An aspartate, carrying its negative charge on a loop beside a leucine and a tyrosine, marks the binding site on this DUF3168 domain-containing protein from Streptomycetaceae. A 72-residue minibinder was varied against it, with each mutant built on the working design, the best one so far. Every structure and binding outcome here is a prediction, with no experiment behind it.

Target: MAWMSTVPAALAALVDTFNTAPGLADVTVFDGPVATNAAPMAALTVGYGLDDDPTGVSGSTDRPGLSASPSEEAYTVTCVASVLDGGGSVPAARGRVFAIYAEVGAALAADPRLGGAVMQAQPGSVSLTQEQGNAGALVSLSFGIDVVAFTRR

Starting binder: GTRPFVVGVYDKDRKLLKLQEVELEVDPKTGRPKPDAEVEVEVVAPEDEELFASVLGRGLLYLVNVKIKKVQ

Predicted complex (target, then binder):
């Protein structure tokens, strides 16, 4: 009689959902802070936050007692959408970042249960960071995906 | 200390010309490349071609000064 969090399945389902979303085909999706052989100009990172708060998942489990019954989990998956514009245009990078965010919203609206991995997944709060320097313009949108799920019975 | 990052160099048509692993000095508190971090990358490209670079570590993009040295 093992209790298991829904977080691992939810993270995998989010990555799969975004990897198969047609509107995100030109965006590289990362499953957390994995080392990779890629350095794209547009990225969507699931389950990992920006440098000063890298927390990837936070939330709680409602456990009225230790039993075989499912427990409710409610948590937020932190994601980062980022775009680097080599021409140095903050407005262009910002427009692209919010286009990525809109496609995330569309993908979640099309499958809010993430193939049954969760009861509900929807976009939450956002935080925007904009940088410009000699190397270009970098715009990053940190956002949450608010999840409600039940543990296995 | 230093951490590994990946540098990508692209032309204006978004064609990847070079991928290179580099070690950059980071702020140990955040893991972010230090503000004065600089990396040099050699790429085969015409001298007058405009090139663009991206730097990635731990799934995040960073704005880092990349000196692109074009070679024949």
């Amino acid at each position: 009689m093992a209790w298991m969090s829904t977080v691992p399945a939810a993270l995998a389902a989010l990555v799969d959902t975004f990897n198969t979303a047609p509107g995100l085909a030109d965006v590289t999706v990362f499953d957390g802070p994995v080392a990779t052989n890629a350095a794209p100009m547009a990225a969507l990172t699931v389950g990992y936050g920006l440098d000063d708060d890298p927390t990837g998942v936070s939330g709680s489990t409602d456990r009225p007692g230790l039993s075989a019954s499912p427990s409710e989990e409610a948590y937020t998956v932190t994601c980062v959408a980022s775009v680097l514009d080599g021409g140095g245009s903050v407005p262009a990078a910002r427009g692209r970042v919010f286009a990525i965010y809109a496609e995330v919203g569309a993908a979640l609206a099309a499958d809010p249960r993430l193939g049954g991995a969760v009861m509900q997944a929807q976009p939450g709060s956002v935080s925007l960071t904009q940088e410009q320097g000699n190397a270009g313009a970098l715009v990053s949108l940190s956002f949450g995906i608010d999840v409600v799920a039940f543990t296995r019975r | 200390g230093t951490r590994p990052f990946v540098v990508g160099v692209y032309d204006k048509d978004r064609k990847l010309l070079k991928l290179q692993e580099v070690e950059l000095e980071v702020d140990p508190k955040t893991g972010r490349p230090k503000p004065d971090a600089e990396v040099e990358v050699e790429v085969v490209a015409p001298e007058d071609e405009e090139l663009f670079a991206s730097v990635l570590g731990r799934g995040l993009l960073y704005l880092v000064n990349v000196k692109i040295k074009k070679v024949q």

That aspartate, D51, met binder residues R32 and Y62. The binder's fifth strand laid L60 against target Y48, L50 and V80, and L61 against target S82 and L138. Binder Y10 and S54 hydrogen-bonded to the target backbone at A39.

The first mutant combined A53G, in the fourth strand, with L61F and was predicted to be a far worse binder than the starting design. A53 had only grazed target M41 and L84. Glycine can loosen a strand and phenylalanine needs more room than leucine, but no reliable pose emerged, and the pair could not be separated here.

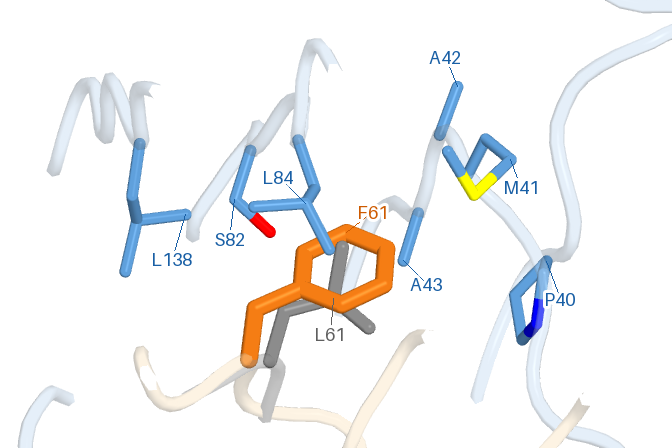
L61F near target P40, M41, S82 and L138, with the old side chain gray, the new one orange and target residues blue. Dashes in these pictures mark polar contacts in a single prediction; the text follows the consensus of the predictions, so the two can differ.

L61K was expected to weaken binding. The mutant could not be placed with confidence, but a charged amine plausibly made a poor substitute for leucine against the nonpolar L138 of the target.

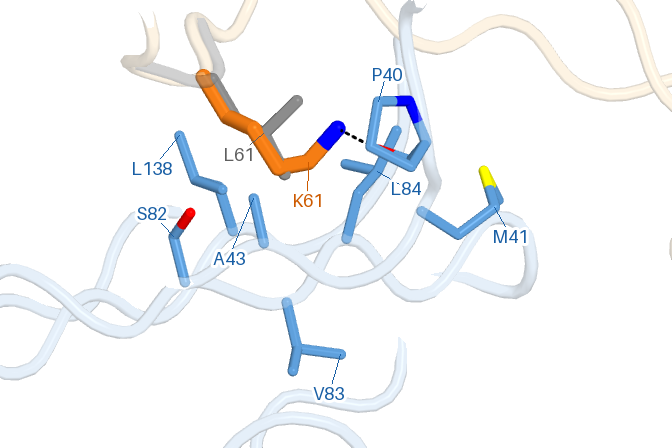
L61K near target S82, L84 and L138.

With L61V applied, predicted binding went down, again without a dependable pose. Valine kept the hydrophobic character but is shorter and branches closer to the backbone, suggesting that this position also needed leucine's reach.

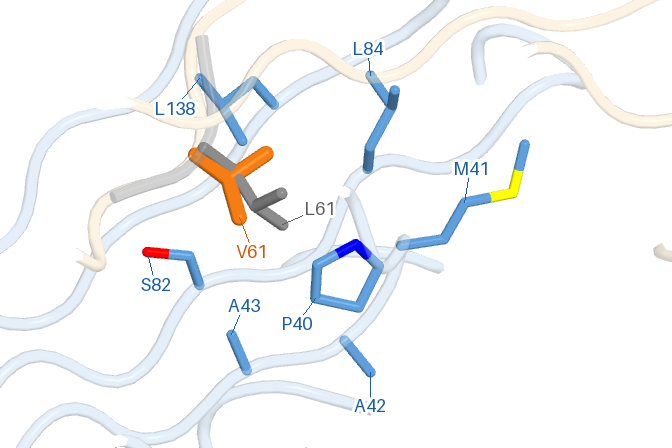
L61V near target A43, S82 and L138.

The G59T mutant was modelled as a worse binder than the working design. In the loop before the fifth strand, G59 had made a backbone hydrogen bond to target T45, whereas threonine rested against target L50 and D51. Neighboring binder R58 lost its packing with target P33 and Y48 and now bonded to Y48 through its backbone. The branched threonine may have reshaped the loop.

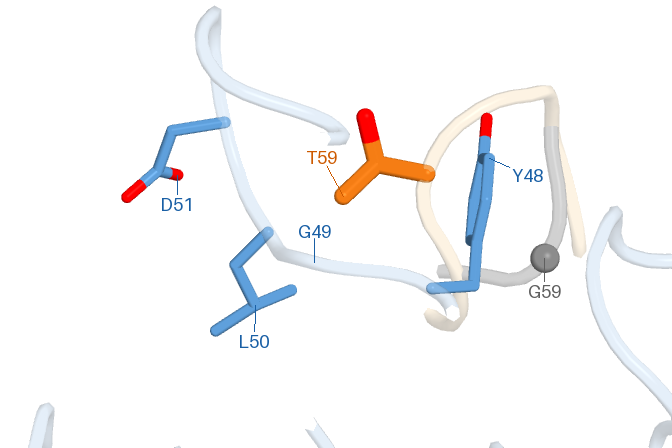
G59T near target Y48, L50 and D51, with the old binder laid onto the new pose.

L63Q was expected to leave binding about as it was. From the loop after the fifth strand, leucine had lain across target L84, E131, Q132, A135, G136 and L138. Glutamine still reached E131 and L138 and hydrogen-bonded to the backbone of A135 and G136, which perhaps repaid the lost packing.

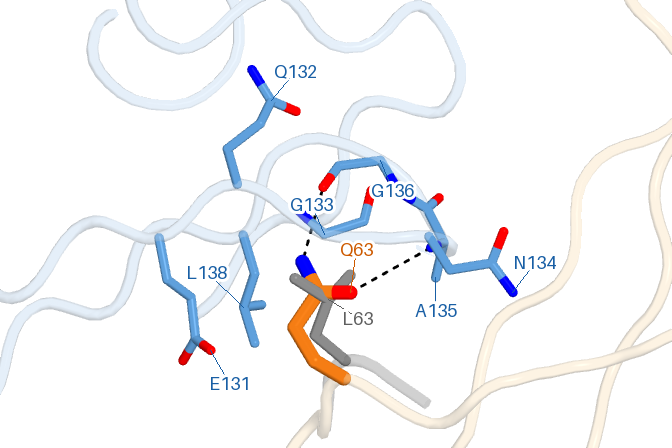
L63Q near target E131, A135, G136 and L138.

When F52W and G59Y were applied together, predicted binding stayed roughly flat. In the fourth strand, tryptophan extended phenylalanine's contact with target G86 to M41 and G87. Tyrosine leaned on target D51, and the bond to T45 disappeared. Gains and losses may have cancelled, but position 59 could evidently hold a large side chain.

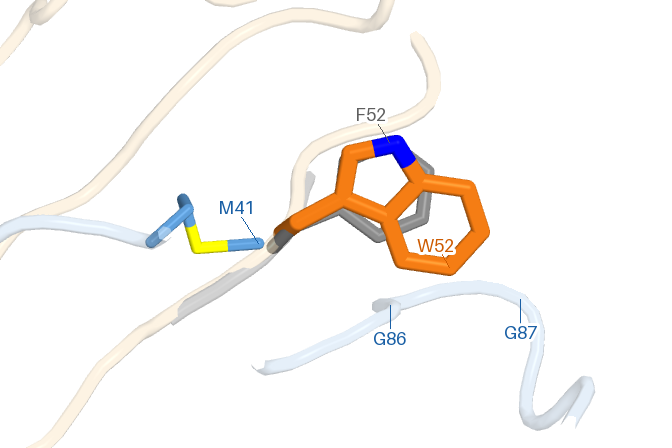
F52W near target M41, G86 and G87.

The L61W mutant was predicted to be a far worse binder than the working design. No trustworthy pose was found, though the bulky indole probably exceeded the space leucine had occupied against target S82 and L138.

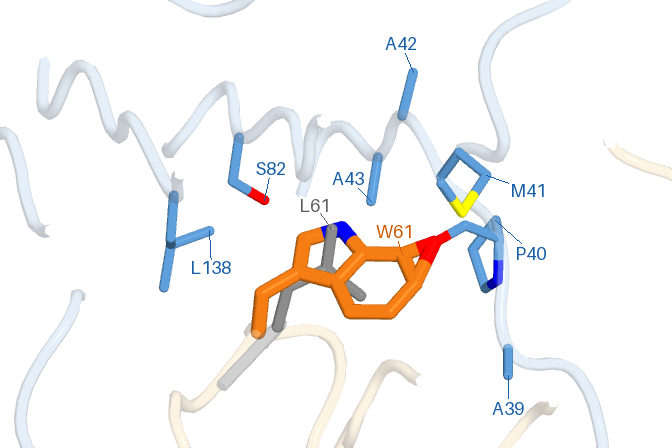
L61W near target P40, S82 and L138.

L61Y with V64A was expected to weaken binding greatly. Loop residue V64 had only brushed target A135, and the mutant's pose was uncertain. Another ring at 61 fitted the earlier pattern, although V64A might have contributed.

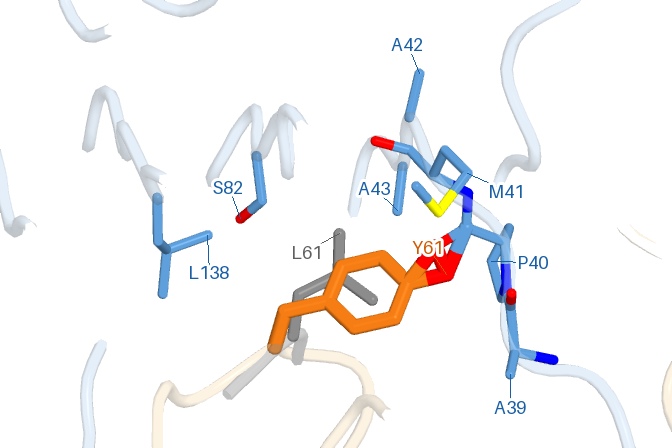
L61Y near target P40, S82 and L138.

With F52Q applied, computed binding held about level. Glutamine kept the contact with target G86, hydrogen-bonded to its backbone and also touched M41. Exposed backbone can accept a polar partner, so a ring appeared unnecessary here.

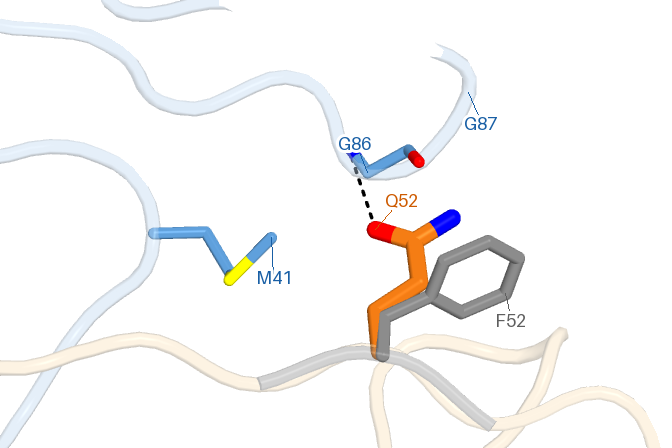
F52Q near target M41, G86 and G87.

The N65P mutant was predicted to be a better binder and became the working design. This loop position only skimmed the target, at N134 before and A135 after. Binder R3 gained a salt bridge to target D51 while the G59 bond to target T45 was lost, but the same exchange had accompanied L63Q without benefit. Proline may instead have steadied the loop carrying L63.

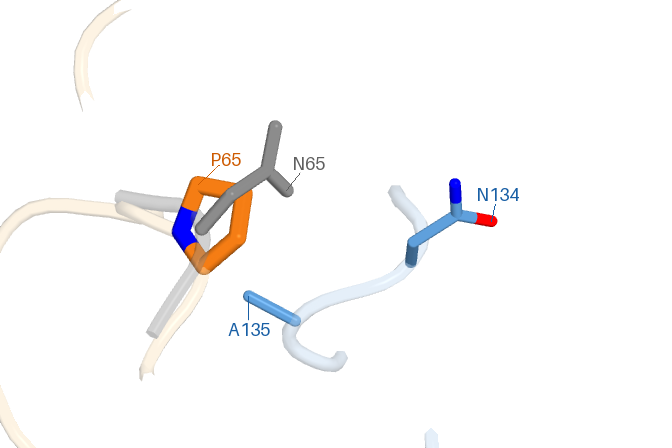
N65P near target N134 and A135.

R32V was expected to leave binding essentially unchanged. Valine still touched target D51 from this binder loop but gave up arginine's salt bridge to target E131. That charge pair apparently added little, as is common where water competes.

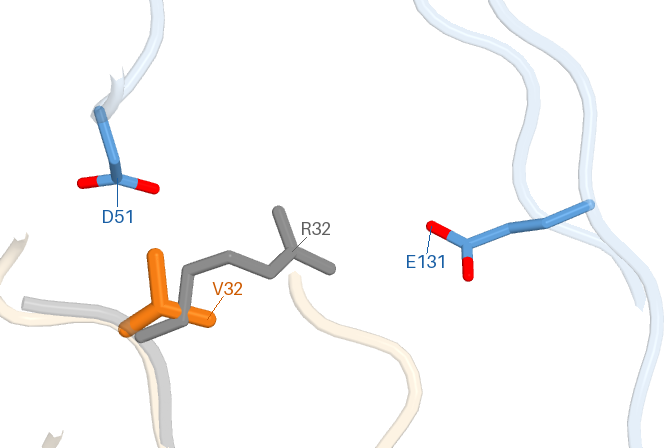
R32V near target D51 and E131.

When Y62V was applied, predicted binding fell. The fifth-strand tyrosine had both pressed against target D51 and hydrogen-bonded to it, while valine merely grazed target L138. Salt bridges from binder R3 and R58 to D51 also vanished, suggesting that the ring and hydroxyl helped organize the contacts around the aspartate.

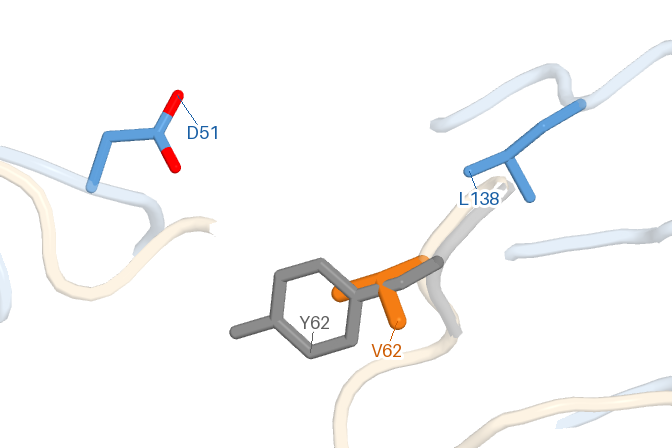
Y62V near target D51 and L138.

The L63A mutant was modelled as a far worse binder than the working design. Leucine had spanned target L84, L138 and much of the stretch from E131 to A137, while alanine reached only L138. Since glutamine had been tolerated, length seemed to matter more here than strict hydrophobicity.

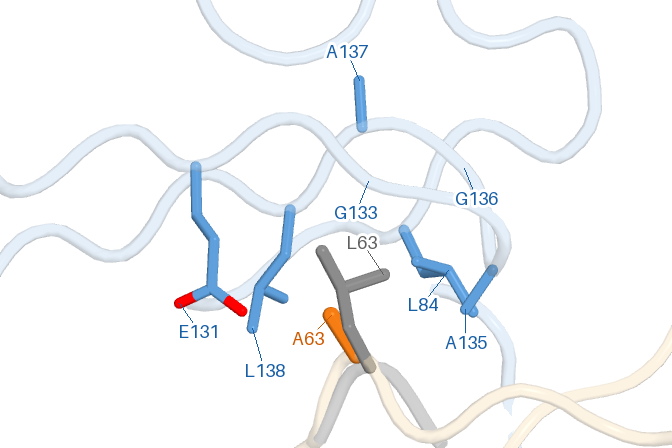
L63A near target L84, E131, G136 and L138.

L61F, now tried alone on the design carrying N65P, was expected to weaken binding. Leucine in that design touched target M41, A43, S82 and V83. The ring lost V83 but added P40, A42, L84 and L138. Wider contact therefore did not mean a better fit, possibly because the rigid ring crowded the site.

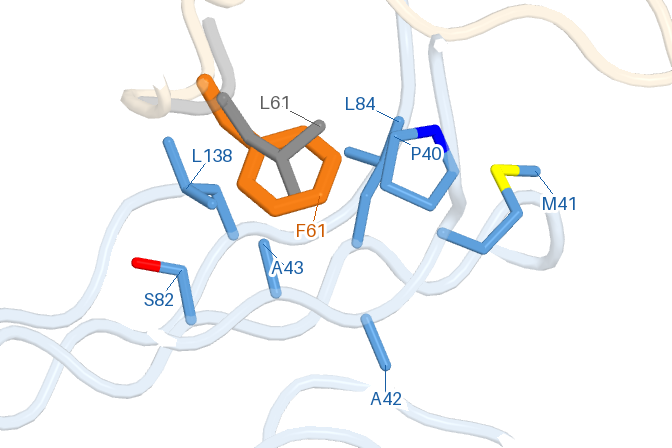
L61F near target P40, A42, S82, L84 and L138.

With F52H and A53L applied together, predicted binding went up, and both replacements entered the working design. Histidine kept the contact with target G86, and leucine only lightly touched target M41, L84 and A135. Nearby, binder S54 gained packing against target A39, L61 shifted from target M41 to P40, and G59 recovered its bond to target T45. The binder may have settled more snugly, but neither replacement could be credited alone.

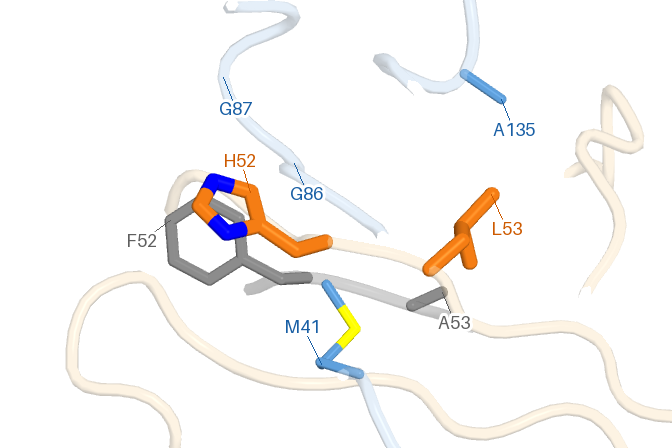
F52H and A53L near target M41, G86, G87 and A135.

The L19E mutant was predicted to be a far worse binder than the working design. From the second strand, leucine had covered target N37, A38 and A39. Glutamate packed only against A38 and hydrogen-bonded to the A39 backbone, which probably could not repay the cost of placing a charge against these alanines.

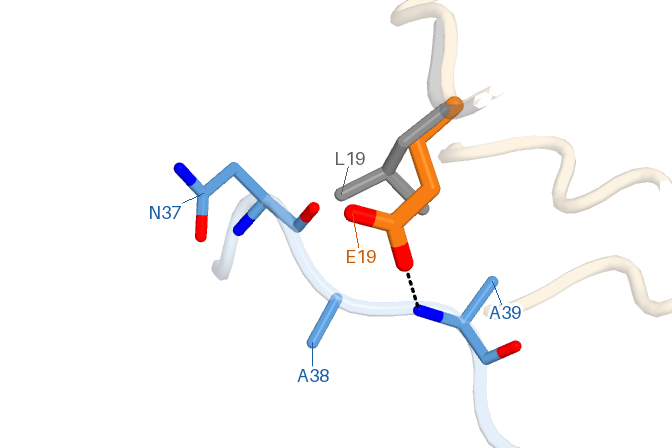
L19E near target N37, A38 and A39.

V55Q was expected to weaken binding sharply. Both side chains made only glancing contact with target L84, so the interface did not explain the drop. Valine favors strands and may have supported the binder's own fold at this fourth-strand position.

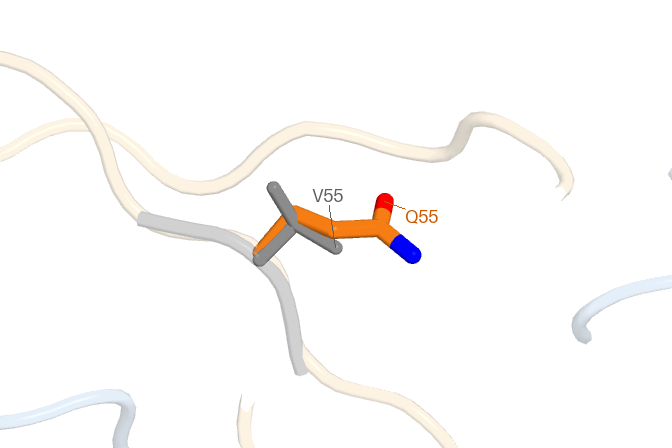
V55Q, with no target residue close enough to be drawn.

When V26I was applied, predicted binding rose, and the replacement was kept. Neither residue made a lasting target contact from this loop, although binder R3 regained its salt bridge to target D51. The extra carbon may have improved packing within the binder, but the cause remained unclear.

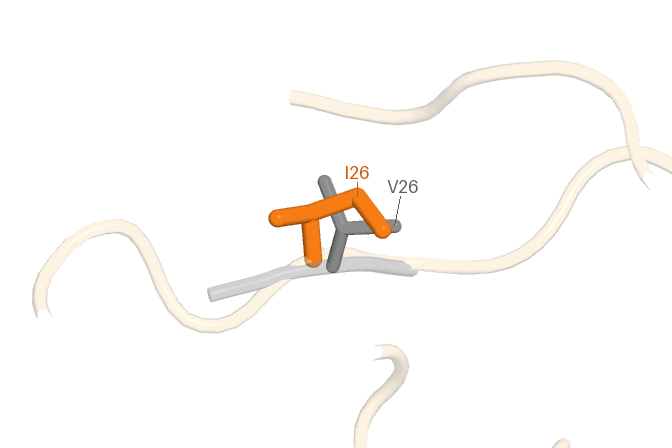
V26I, with no target residue near enough to be shown.

The best design overall carried V26I, F52H, A53L and N65P. It had a confidently modelled interface and was predicted to bind far better than the starting design.

Final binder: GTRPFVVGVYDKDRKLLKLQEVELEIDPKTGRPKPDAEVEVEVVAPEDEELHLSVLGRGLLYLVPVKIKKVQ

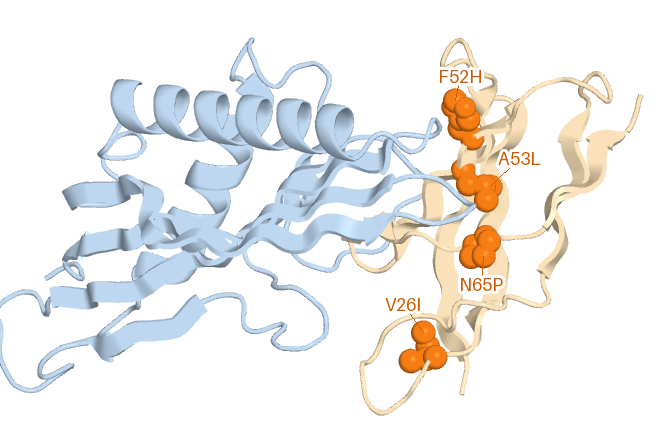
The final complex, with the target pale blue, the binder pale orange and the side chains that differ from the start as orange spheres.

For this target, the predictions favored leucine at binder position 61, against target P40, A43, S82 and L84; shorter, charged and aromatic replacements all fared worse. They favored a long side chain at 63, leucine or glutamine, across the target's E131 to L138 stretch, tyrosine at 62 against target D51, and nonpolar leucine at 19 over target N37 to A39. Binder Y10, S54, L56 and L60 also held the modelled interface but were never varied.

Binder positions 32 and 52 were more forgiving. The predictions argued against shortening 62 or 63, and against glutamate at 19, glutamine at 55 and threonine at 59. The predicted gains came from leaving the central contacts in place and adjusting residues at the edge of the interface or away from it.